# Editing a minibinder against a DUF7674 family protein

The starting design is a 72-residue minibinder that rests two helices against its target, a DUF7674 family protein from Olsenella. Every structure and outcome here is a computed prediction, not a measurement.

Target: MLLEVFRSKESELNEGLLGSFPEIKSEFESYVSWQDGMETGAFLTYGDVFRSHVERALTTGDSVFHERTADFIENLFLTGDDYATSVVYVGVLEGLKADCDNEKVRAFLKPVTRKQFEELVY

Starting design: MSRIERIYRFALENFMEELRKVREGKRYRRPNRVQARRLIRMIKRAIRIIEREAPGDPLLREGRRLLREAEQ

Predicted starting complex, target first:
């Protein structure tokens, strides 16, 4: 059971991730077990756990997972939270642009996210 | 402050804090060496980007100092 008083930005982002993607829970828990649990830096959990699942979904053609991903990160950008925006930008989008077929990634992204992805200089 | 600088300042501060934790042995049992190397790469990248956007940002000196200590 989570304590709801004075939640950190890390735990808030990590809880949101697991809430939206319960299927990654086992890998997430293994990843954070030698770190800070739910307080593990969101740049790391989003970059190493979440993005890995997005990349595997691209490889397998899992369009339902892509659509869920697109909605999730679009909603994070729409919150206007600068920290959450930085986590998605650096932890997720940079790696996708560097390592994946950019046309396939662009194709599933929603409008705000797609604009950020296209503006990456990398 | 530019948007790109703001984004990468959050990243750099986070990666620096994580690297300090690894170096101090406070949170990590294993694999500390692998994690430290990855954090060093991420810090170097964030420094490179911030340097292009704002070469006078004082976080750059802090980041470079931490890298020197970590790579000794």
């Amino acid at each position: 059971m989570l304590l709801e008083v004075f939640r950190s930005k890390e735990s808030e982002l990590n809880e949101g991730l697991l809430g939206s993607f319960p299927e990654i829970k086992s890998e997430f828990e293994s990843y954070v077990s030698w770190q800070d649990g739910m307080e593990t830096g969101a740049f790391l959990t989003y970059g190493d756990v979440f993005r890995s699942h997005v990349e595997r979904a691209l490889t397998t053609g899992d369009s339902v997972f892509h659509e869920r991903t697109a909605d999730f990160i679009e909603n994070l950008f729409l919150t206007g939270d600068d920290y959450a925006t930085s986590v998605v930008y650096v932890g997720v989008l940079e790696g996708l642009k560097a390592d994946c077929d950019n046309e396939k990634v662009r194709a599933f992204l929603k409008p705000v996210t797609r604009k950020q992805f296209e503006e990456l200089v990398y | 402050m530019s948007r790109i600088e703001r984004i990468y300042r959050f990243a750099l501060e986070n990666f620096m804090e994580e690297l300090r934790k690894v170096r101090e042995g406070k949170r990590y049992r294993r694999p500390n060496r692998v994690q430290a190397r990855r954090l060093i790469r991420m810090i170097k990248r964030a420094i490179r980007i911030i340097e292009r956007e704002a070469p006078g940002d004082p976080l750059l000196r802090e980041g470079r100092r931490l890298l020197r200590e970590a790579e000794q």

The binder's first helix lays Ile7, Tyr8, Phe10, Ala11 and Phe15 across a largely hydrophobic target surface around Phe43, Tyr89 and Val90. Its second helix adds salt bridges, from Arg38 to target Asp48 and from Arg45 to target Glu94. Each variant edits the current lead, the best binder so far.

## Arg3→Met/Arg45→Met

Is this variant predicted to bind more strongly? Prediction: No, it appears to bind more weakly.

Binder Arg3 hydrogen-bonds to target Gln116, which Met3 only grazes. Met45 keeps the contact with target Tyr122 but cannot form the salt bridge to Glu94. Either lost polar interaction could be responsible.

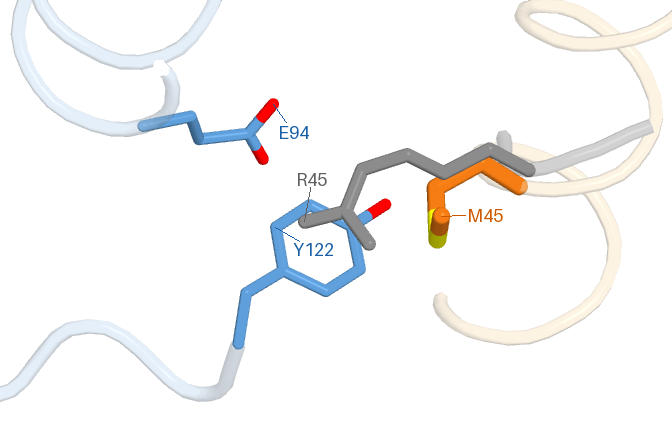
Arg45→Met beside target Glu94 and Tyr122, with the old side chain gray, the new one orange and target residues blue. Each close-up shows one of several predicted models, with close polar atoms joined by dashes; a bond that most other predictions lack is treated as absent in the text.

## Phe15→Gln

Is Phe15→Gln expected to enhance or reduce affinity? Prediction: It is expected to reduce it.

On the binder's first helix, Phe15 rests against target Phe43 and Val90, whereas glutamine finds no lasting partner. A polar amide is probably a poor substitute for a ring on this greasy surface.

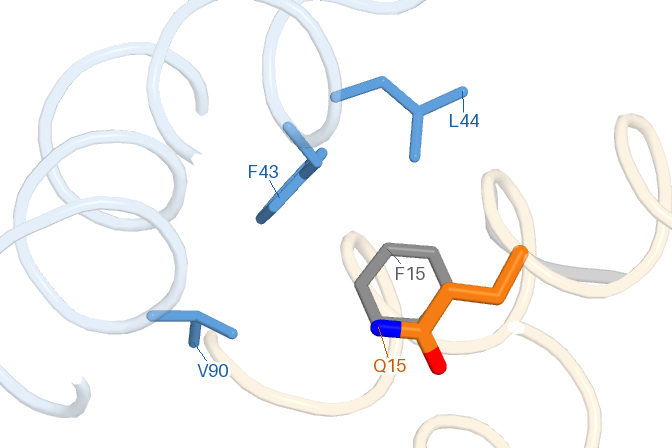
Phe15→Gln with target Phe43, Leu44 and Val90.

## Pro31→Lys

Does Pro31→Lys leave predicted affinity unchanged? Prediction: No, it increases.

Pro31, in the binder's second helix, makes no stable contact with the target, but lysine lies against target Trp34. Its long hydrocarbon stem plausibly suits the broad indole ring. Binder Phe15 also reaches target Leu44, and hydrogen bonds form from Glu18 to the target's Gly41 backbone and from binder Gln35 to target Tyr31. Although binder Arg27 loses its salt bridge to target Asp36, this variant becomes the current lead.

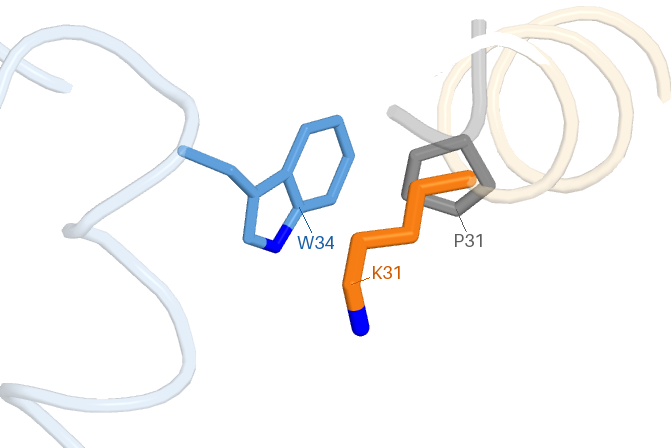
Pro31→Lys next to target Trp34.

## Asn14→Ile/Glu18→Phe

Is this pair predicted to strengthen binding? Prediction: No, binding appears far weaker.

Binder Ile14 keeps asparagine's contact with target Phe43 and adds the target's Phe6 and Tyr83. Phe18 stays against target Leu44 but gives up glutamate's hydrogen bond to Gly41. The added hydrophobic contact does not pay off, though this variant cannot separate the edits.

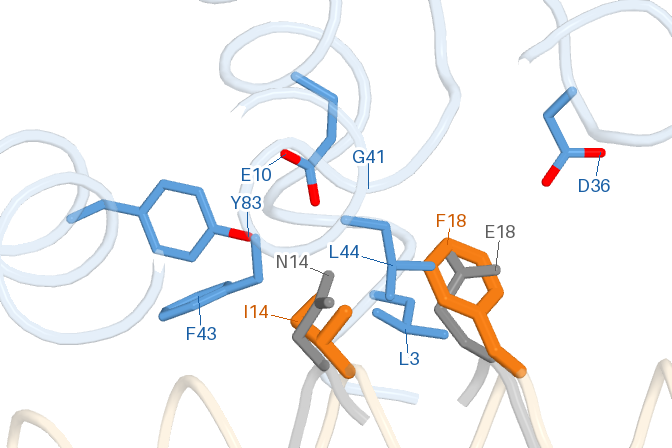
Asn14→Ile/Glu18→Phe among target residues including Gly41, Phe43, Leu44 and Tyr83.

## Lys31→Glu

Is Lys31→Glu expected to be affinity-enhancing or affinity-reducing? Prediction: It is expected to be neither.

Glutamate leans on target Trp34 as lysine does. Since reversing the charge makes little difference, the side chain's stem probably matters more than its tip. The current lead keeps Lys31.

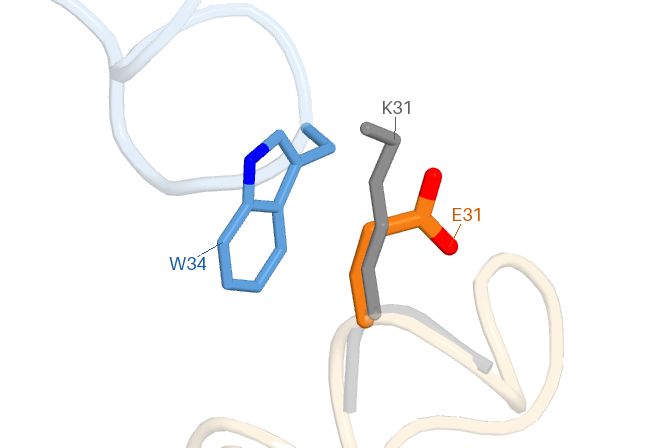
Lys31→Glu beside target Trp34.

## Lys31→Ala

Does Lys31→Ala leave modelled affinity intact? Prediction: No, it drops.

Alanine still touches target Trp34, but binder Phe15 loses target Leu44 and binder Gln35 loses its hydrogen bond to target Tyr31. Both contacts arrived with lysine. Removing proline thus seems insufficient, and a longer side chain such as lysine or glutamate may help seat the surrounding interface.

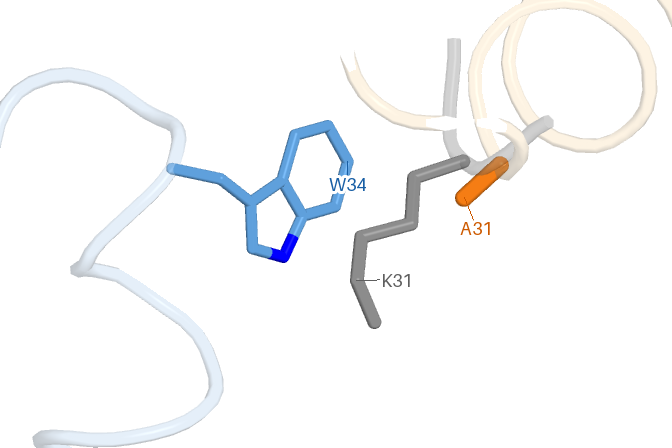
Lys31→Ala with target Trp34.

## Ile4→Met/Ala11→Met

Is this variant predicted to bind more tightly? Prediction: No, it appears to bind much more weakly.

Binder Met4 settles against target Tyr89, which isoleucine only brushes. Met11 meets target Phe43 and Val90 as alanine does, but neighbouring Tyr8 and Phe15 lose target Tyr89 and Val90, respectively. A plausible reading is that methionine overfills alanine's space and pushes its neighbours away.

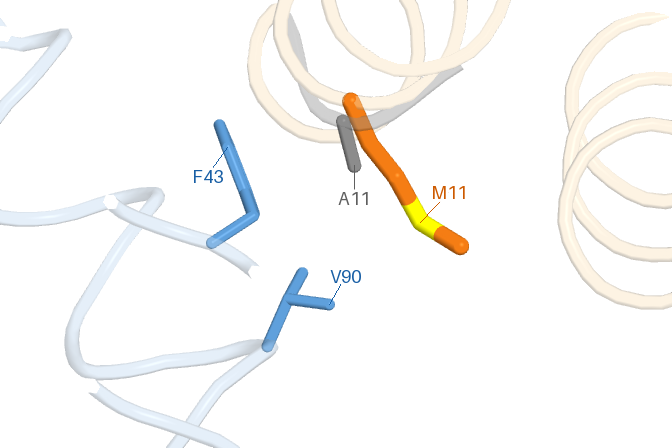
Ala11→Met with target Phe43 and Val90.

## Ala11→Gly/Leu39→Ile

Are these edits expected to raise or lower affinity? Prediction: They are expected to lower it sharply.

Without alanine's methyl group, binder position 11 loses target Val90 and scarcely reaches Phe43. Ile39 retains little of leucine's contact with target Leu44, and binder Phe10 also leaves target Phe43. Together the edits probably loosen the hydrophobic centre of the interface.

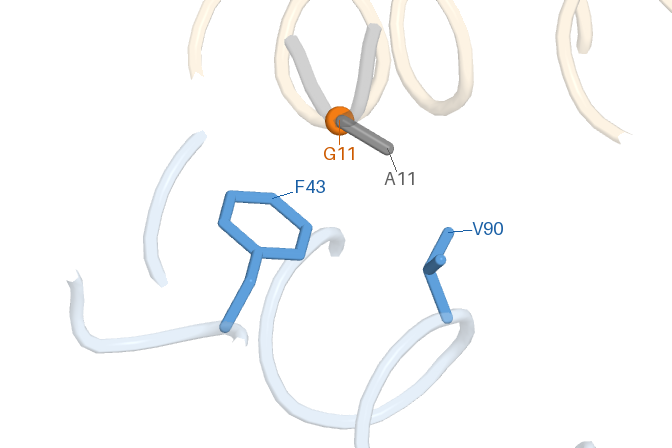
Ala11→Gly with target Phe43 and Val90.

## Ile4→Val

Does Ile4→Val preserve predicted affinity? Prediction: Yes, it is essentially intact.

Binder Ile4 only skims target Tyr89, and valine touches target Val121 instead. This position appears peripheral enough to accept a slightly smaller side chain. The edit is not carried forward.

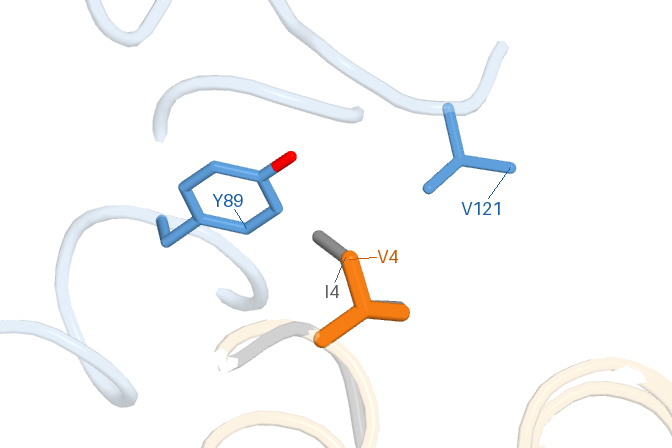
Ile4→Val with target Tyr89 and Val121.

## Lys21→Phe/Arg45→Trp

Is this variant predicted to bind more strongly? Prediction: No, it appears far weaker.

Binder Lys21 pairs with target Asp36, while Phe21 merely grazes target Arg7. Trp45 still contacts target Tyr122 and hydrogen-bonds to Glu94, but lacks arginine's charge. Giving up salt bridges to these acidic target residues is a likely cause, with each edit's share unknown.

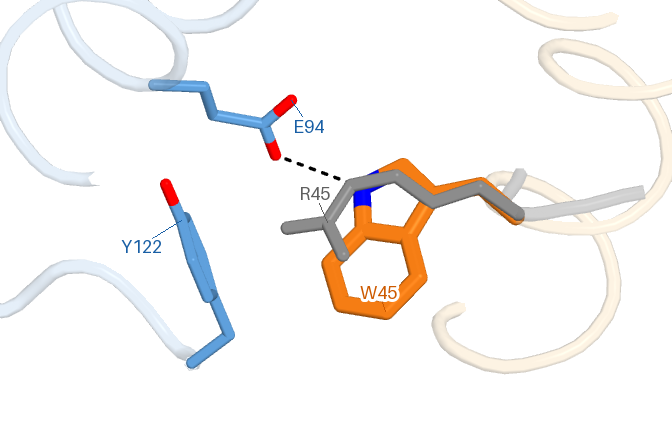
Arg45→Trp beside target Glu94 and Tyr122.

## Phe10→Pro

Is Phe10→Pro expected to enhance or reduce affinity? Prediction: A reduction is expected.

Proline keeps phenylalanine's contacts with target Phe43, Tyr83 and Ser86 but misses Asp82, and binder Phe15 slips off target Val90. Proline offers less surface and cannot donate a backbone hydrogen bond, so it may also distort the first helix.

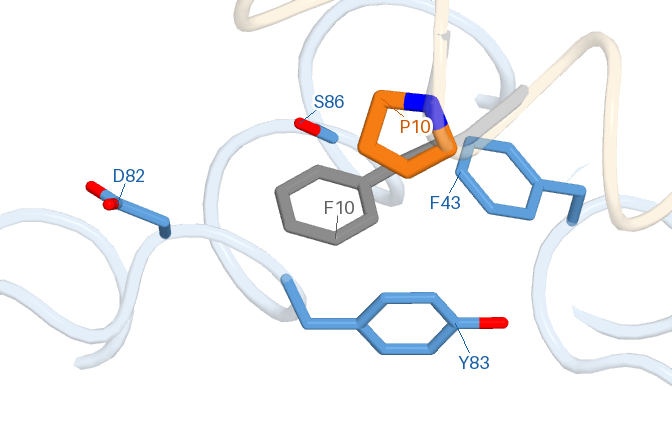
Phe10→Pro with target Phe43, Asp82, Tyr83 and Ser86.

## Tyr8→Lys/Glu18→Met

Does this pair leave computed affinity intact? Prediction: No, it falls steeply.

Binder Tyr8 lies against target Tyr89 and Val90 while hydrogen-bonding to Glu94. Lysine offers only a salt bridge to that glutamate. Met18 touches target Phe43 and Leu44 but cannot keep the hydrogen bond to Gly41. The new contacts apparently fail to make up for the lost ring and polar group.

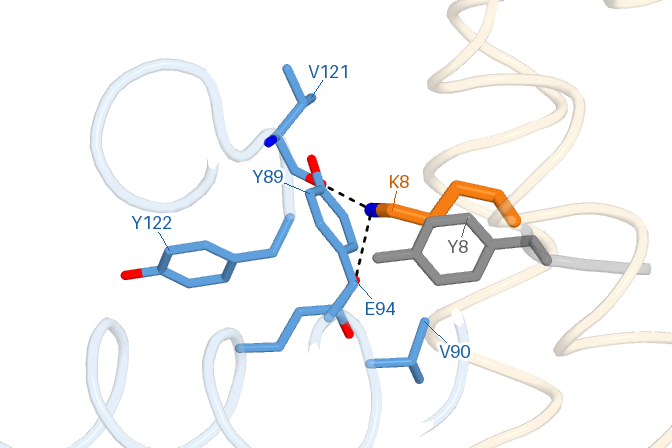
Tyr8→Lys among target residues including Tyr89, Val90 and Glu94.

## Glu18→Phe

Is Glu18→Phe alone predicted to strengthen binding? Prediction: No, binding appears much weaker.

The edit removes a negative charge near target Asp36 and keeps contact with Leu44. However, the hydrogen bond to the target's Gly41 backbone disappears, and binder Phe10 and Phe15 lose target Phe43 and Leu44, respectively. A bulky hydrophobic group seems to fit poorly beside this target loop, which could also account for the Asn14→Ile/Glu18→Phe result.

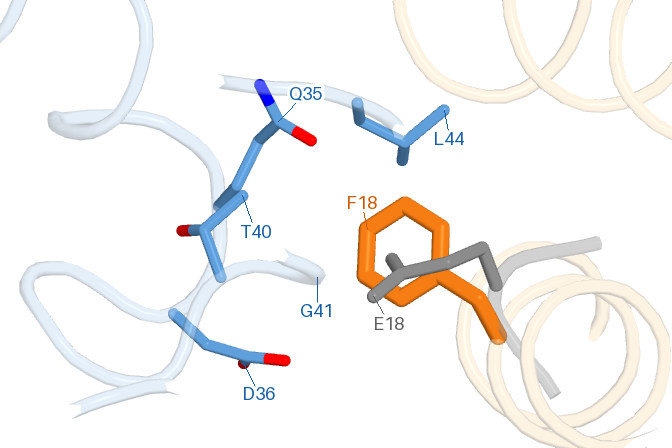
Glu18→Phe with target Gln35, Asp36, Thr40, Gly41 and Leu44.

## Asn14→Val/Ile49→Trp

Are these edits expected to help or hurt affinity? Prediction: They are expected to hurt it.

Binder Val14 touches target Phe43 as asparagine does, while position 49 shifts from target Tyr122 to Val121. Binder Glu18 and Gln35 lose their hydrogen bonds to target Gly41 and Tyr31. The pair may change how the binder sits, but neither edit can be singled out.

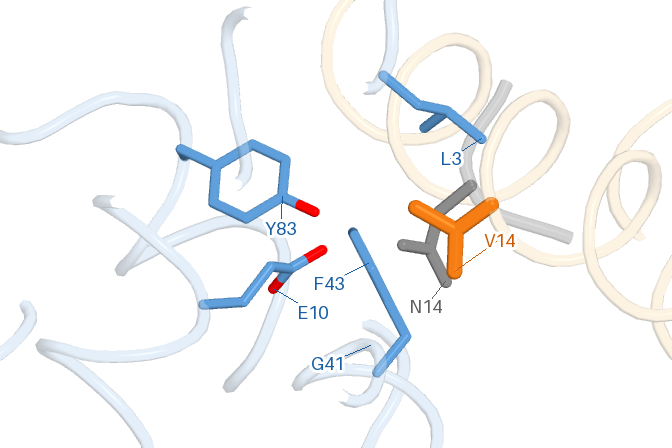
Asn14→Val among target residues including Gly41, Phe43 and Tyr83.

## Phe15→Met

Does Phe15→Met preserve modelled affinity? Prediction: No, it drops a long way.

Methionine retains target Phe43 and Val90 but loses Leu44. Binder Phe10 also comes away from target Phe43 and Ser86, and Glu18 loses its bond to target Gly41. Taken with the glutamine result, this suggests that position 15 needs a broad, rigid ring as well as hydrophobicity.

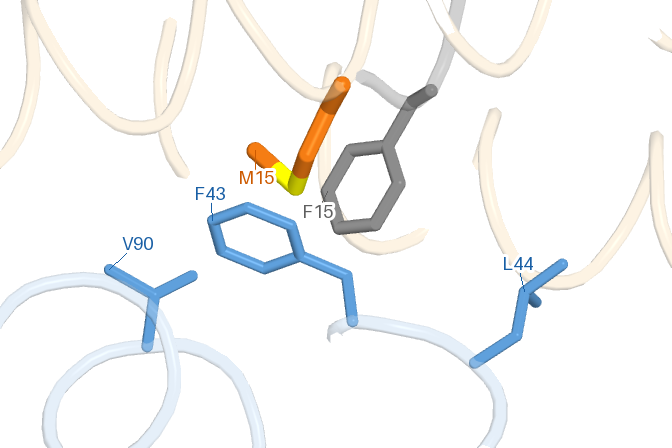
Phe15→Met with target Phe43, Leu44 and Val90.

## Gln35→Phe/Ile49→Val

Is this variant predicted to bind more tightly? Prediction: No, it appears comparable.

At binder position 35, phenylalanine stays on target Trp34 and trades hydrogen bonds to target Tyr31 and Gln35 for contact with Leu44. The shorter Val49 no longer reaches target Tyr122. Gains and losses may cancel. Binder Glu18 loses its bond to target Gly41 here too, so that bond alone probably does not explain glutamate's value. Neither edit is kept.

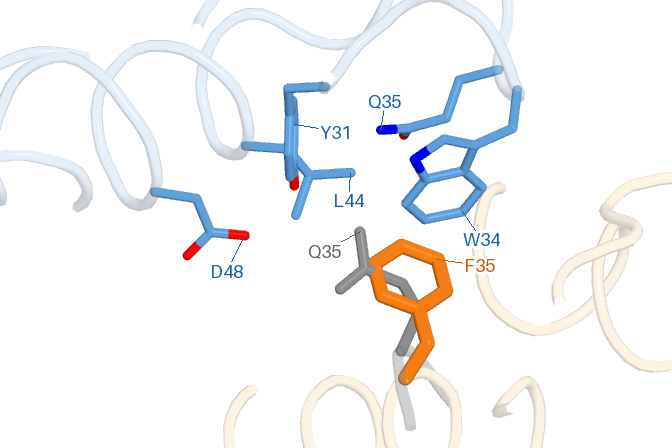
Gln35→Phe with target Tyr31, Trp34, Gln35, Leu44 and Asp48.

## Asn14→Ser/Met42→Arg

Is this pair expected to enhance or reduce affinity? Prediction: It is expected to enhance it.

On the binder's second helix, Met42 hardly reaches target Leu44, whereas arginine forms a salt bridge to target Asp48, despite the target's positive Arg51 nearby. Ser14 maintains asparagine's contact with target Phe43. The new charge pair is a plausible explanation, but serine may contribute too. Both edits join Lys31 in the current lead.

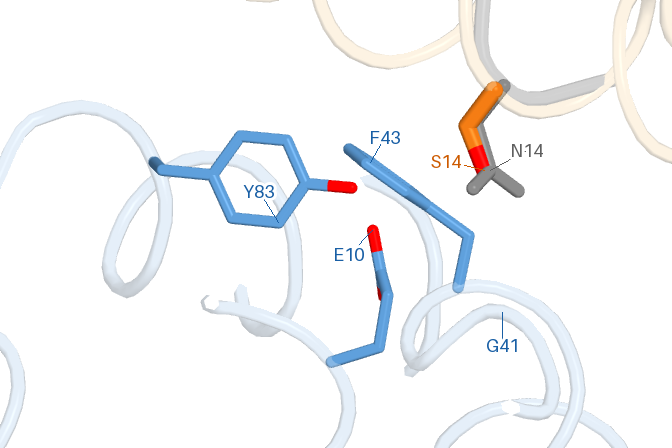
Asn14→Ser with target Glu10, Gly41, Phe43 and Tyr83.

## Phe15→Tyr/Arg52→Ser

Do these edits leave predicted affinity intact? Prediction: Yes, it stays about the same.

Binder Tyr15 covers target Phe43, Leu44 and Val90 just as phenylalanine does, consistent with a preference for an aromatic ring. Ser52 gives up arginine's contact with target Tyr122, with no evident net cost for the pair. The current lead stands.

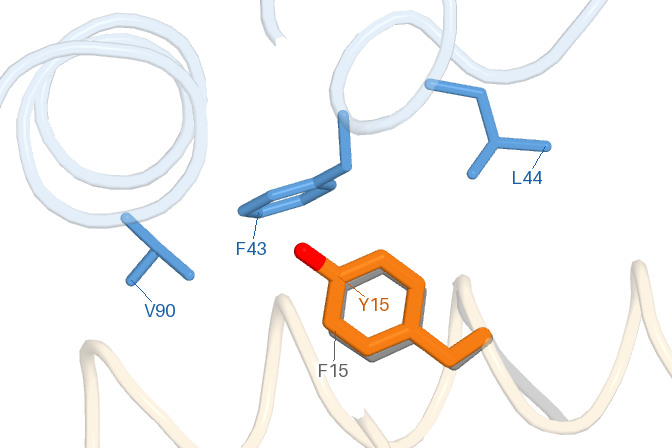
Phe15→Tyr with target Phe43, Leu44 and Val90.

## Pro31→Lys/Asn14→Ser/Met42→Arg together

The best design overall carries these three edits. It is predicted to be far better than the start, and its interface is modelled with confidence.

Final design: MSRIERIYRFALESFMEELRKVREGKRYRRKNRVQARRLIRRIKRAIRIIEREAPGDPLLREGRRLLREAEQ

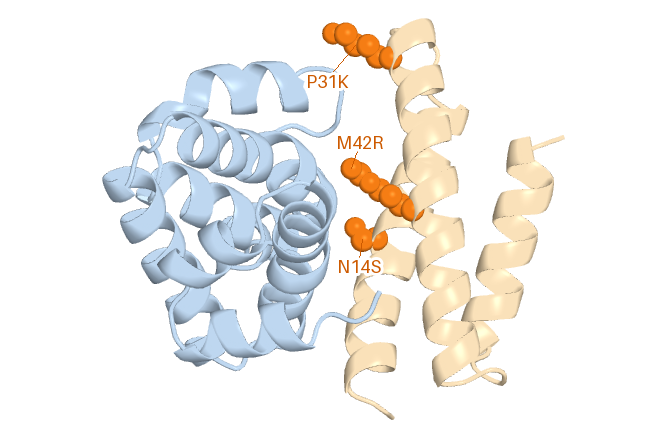
The final complex, with the target pale blue, the binder pale orange and side chains that differ from the start as orange spheres.

## What this target wants from a binder

The predictions favor a closely fitted first helix over target Phe43, Leu44, Tyr89 and Val90. That means an aromatic ring at binder position 15, phenylalanine at 10 and glutamate at 18. Paired edits also point to tyrosine at 8, alanine at 11 and a small polar residue at 14.

Around this centre, they favor a long side chain at binder position 31 against target Trp34, with either charge accepted. Positive residues facing target acids also appear useful, though the evidence comes from combined edits: binder Lys21 with target Asp36, Arg42 with Asp48, and Arg45 with Glu94. Binder positions 4, 35 and 52 seem more forgiving.

The changes to avoid are proline within the first helix, loss of its interface rings, a larger or smaller residue at 11, and hydrophobic replacements for Glu18 or the salt-bridging residues.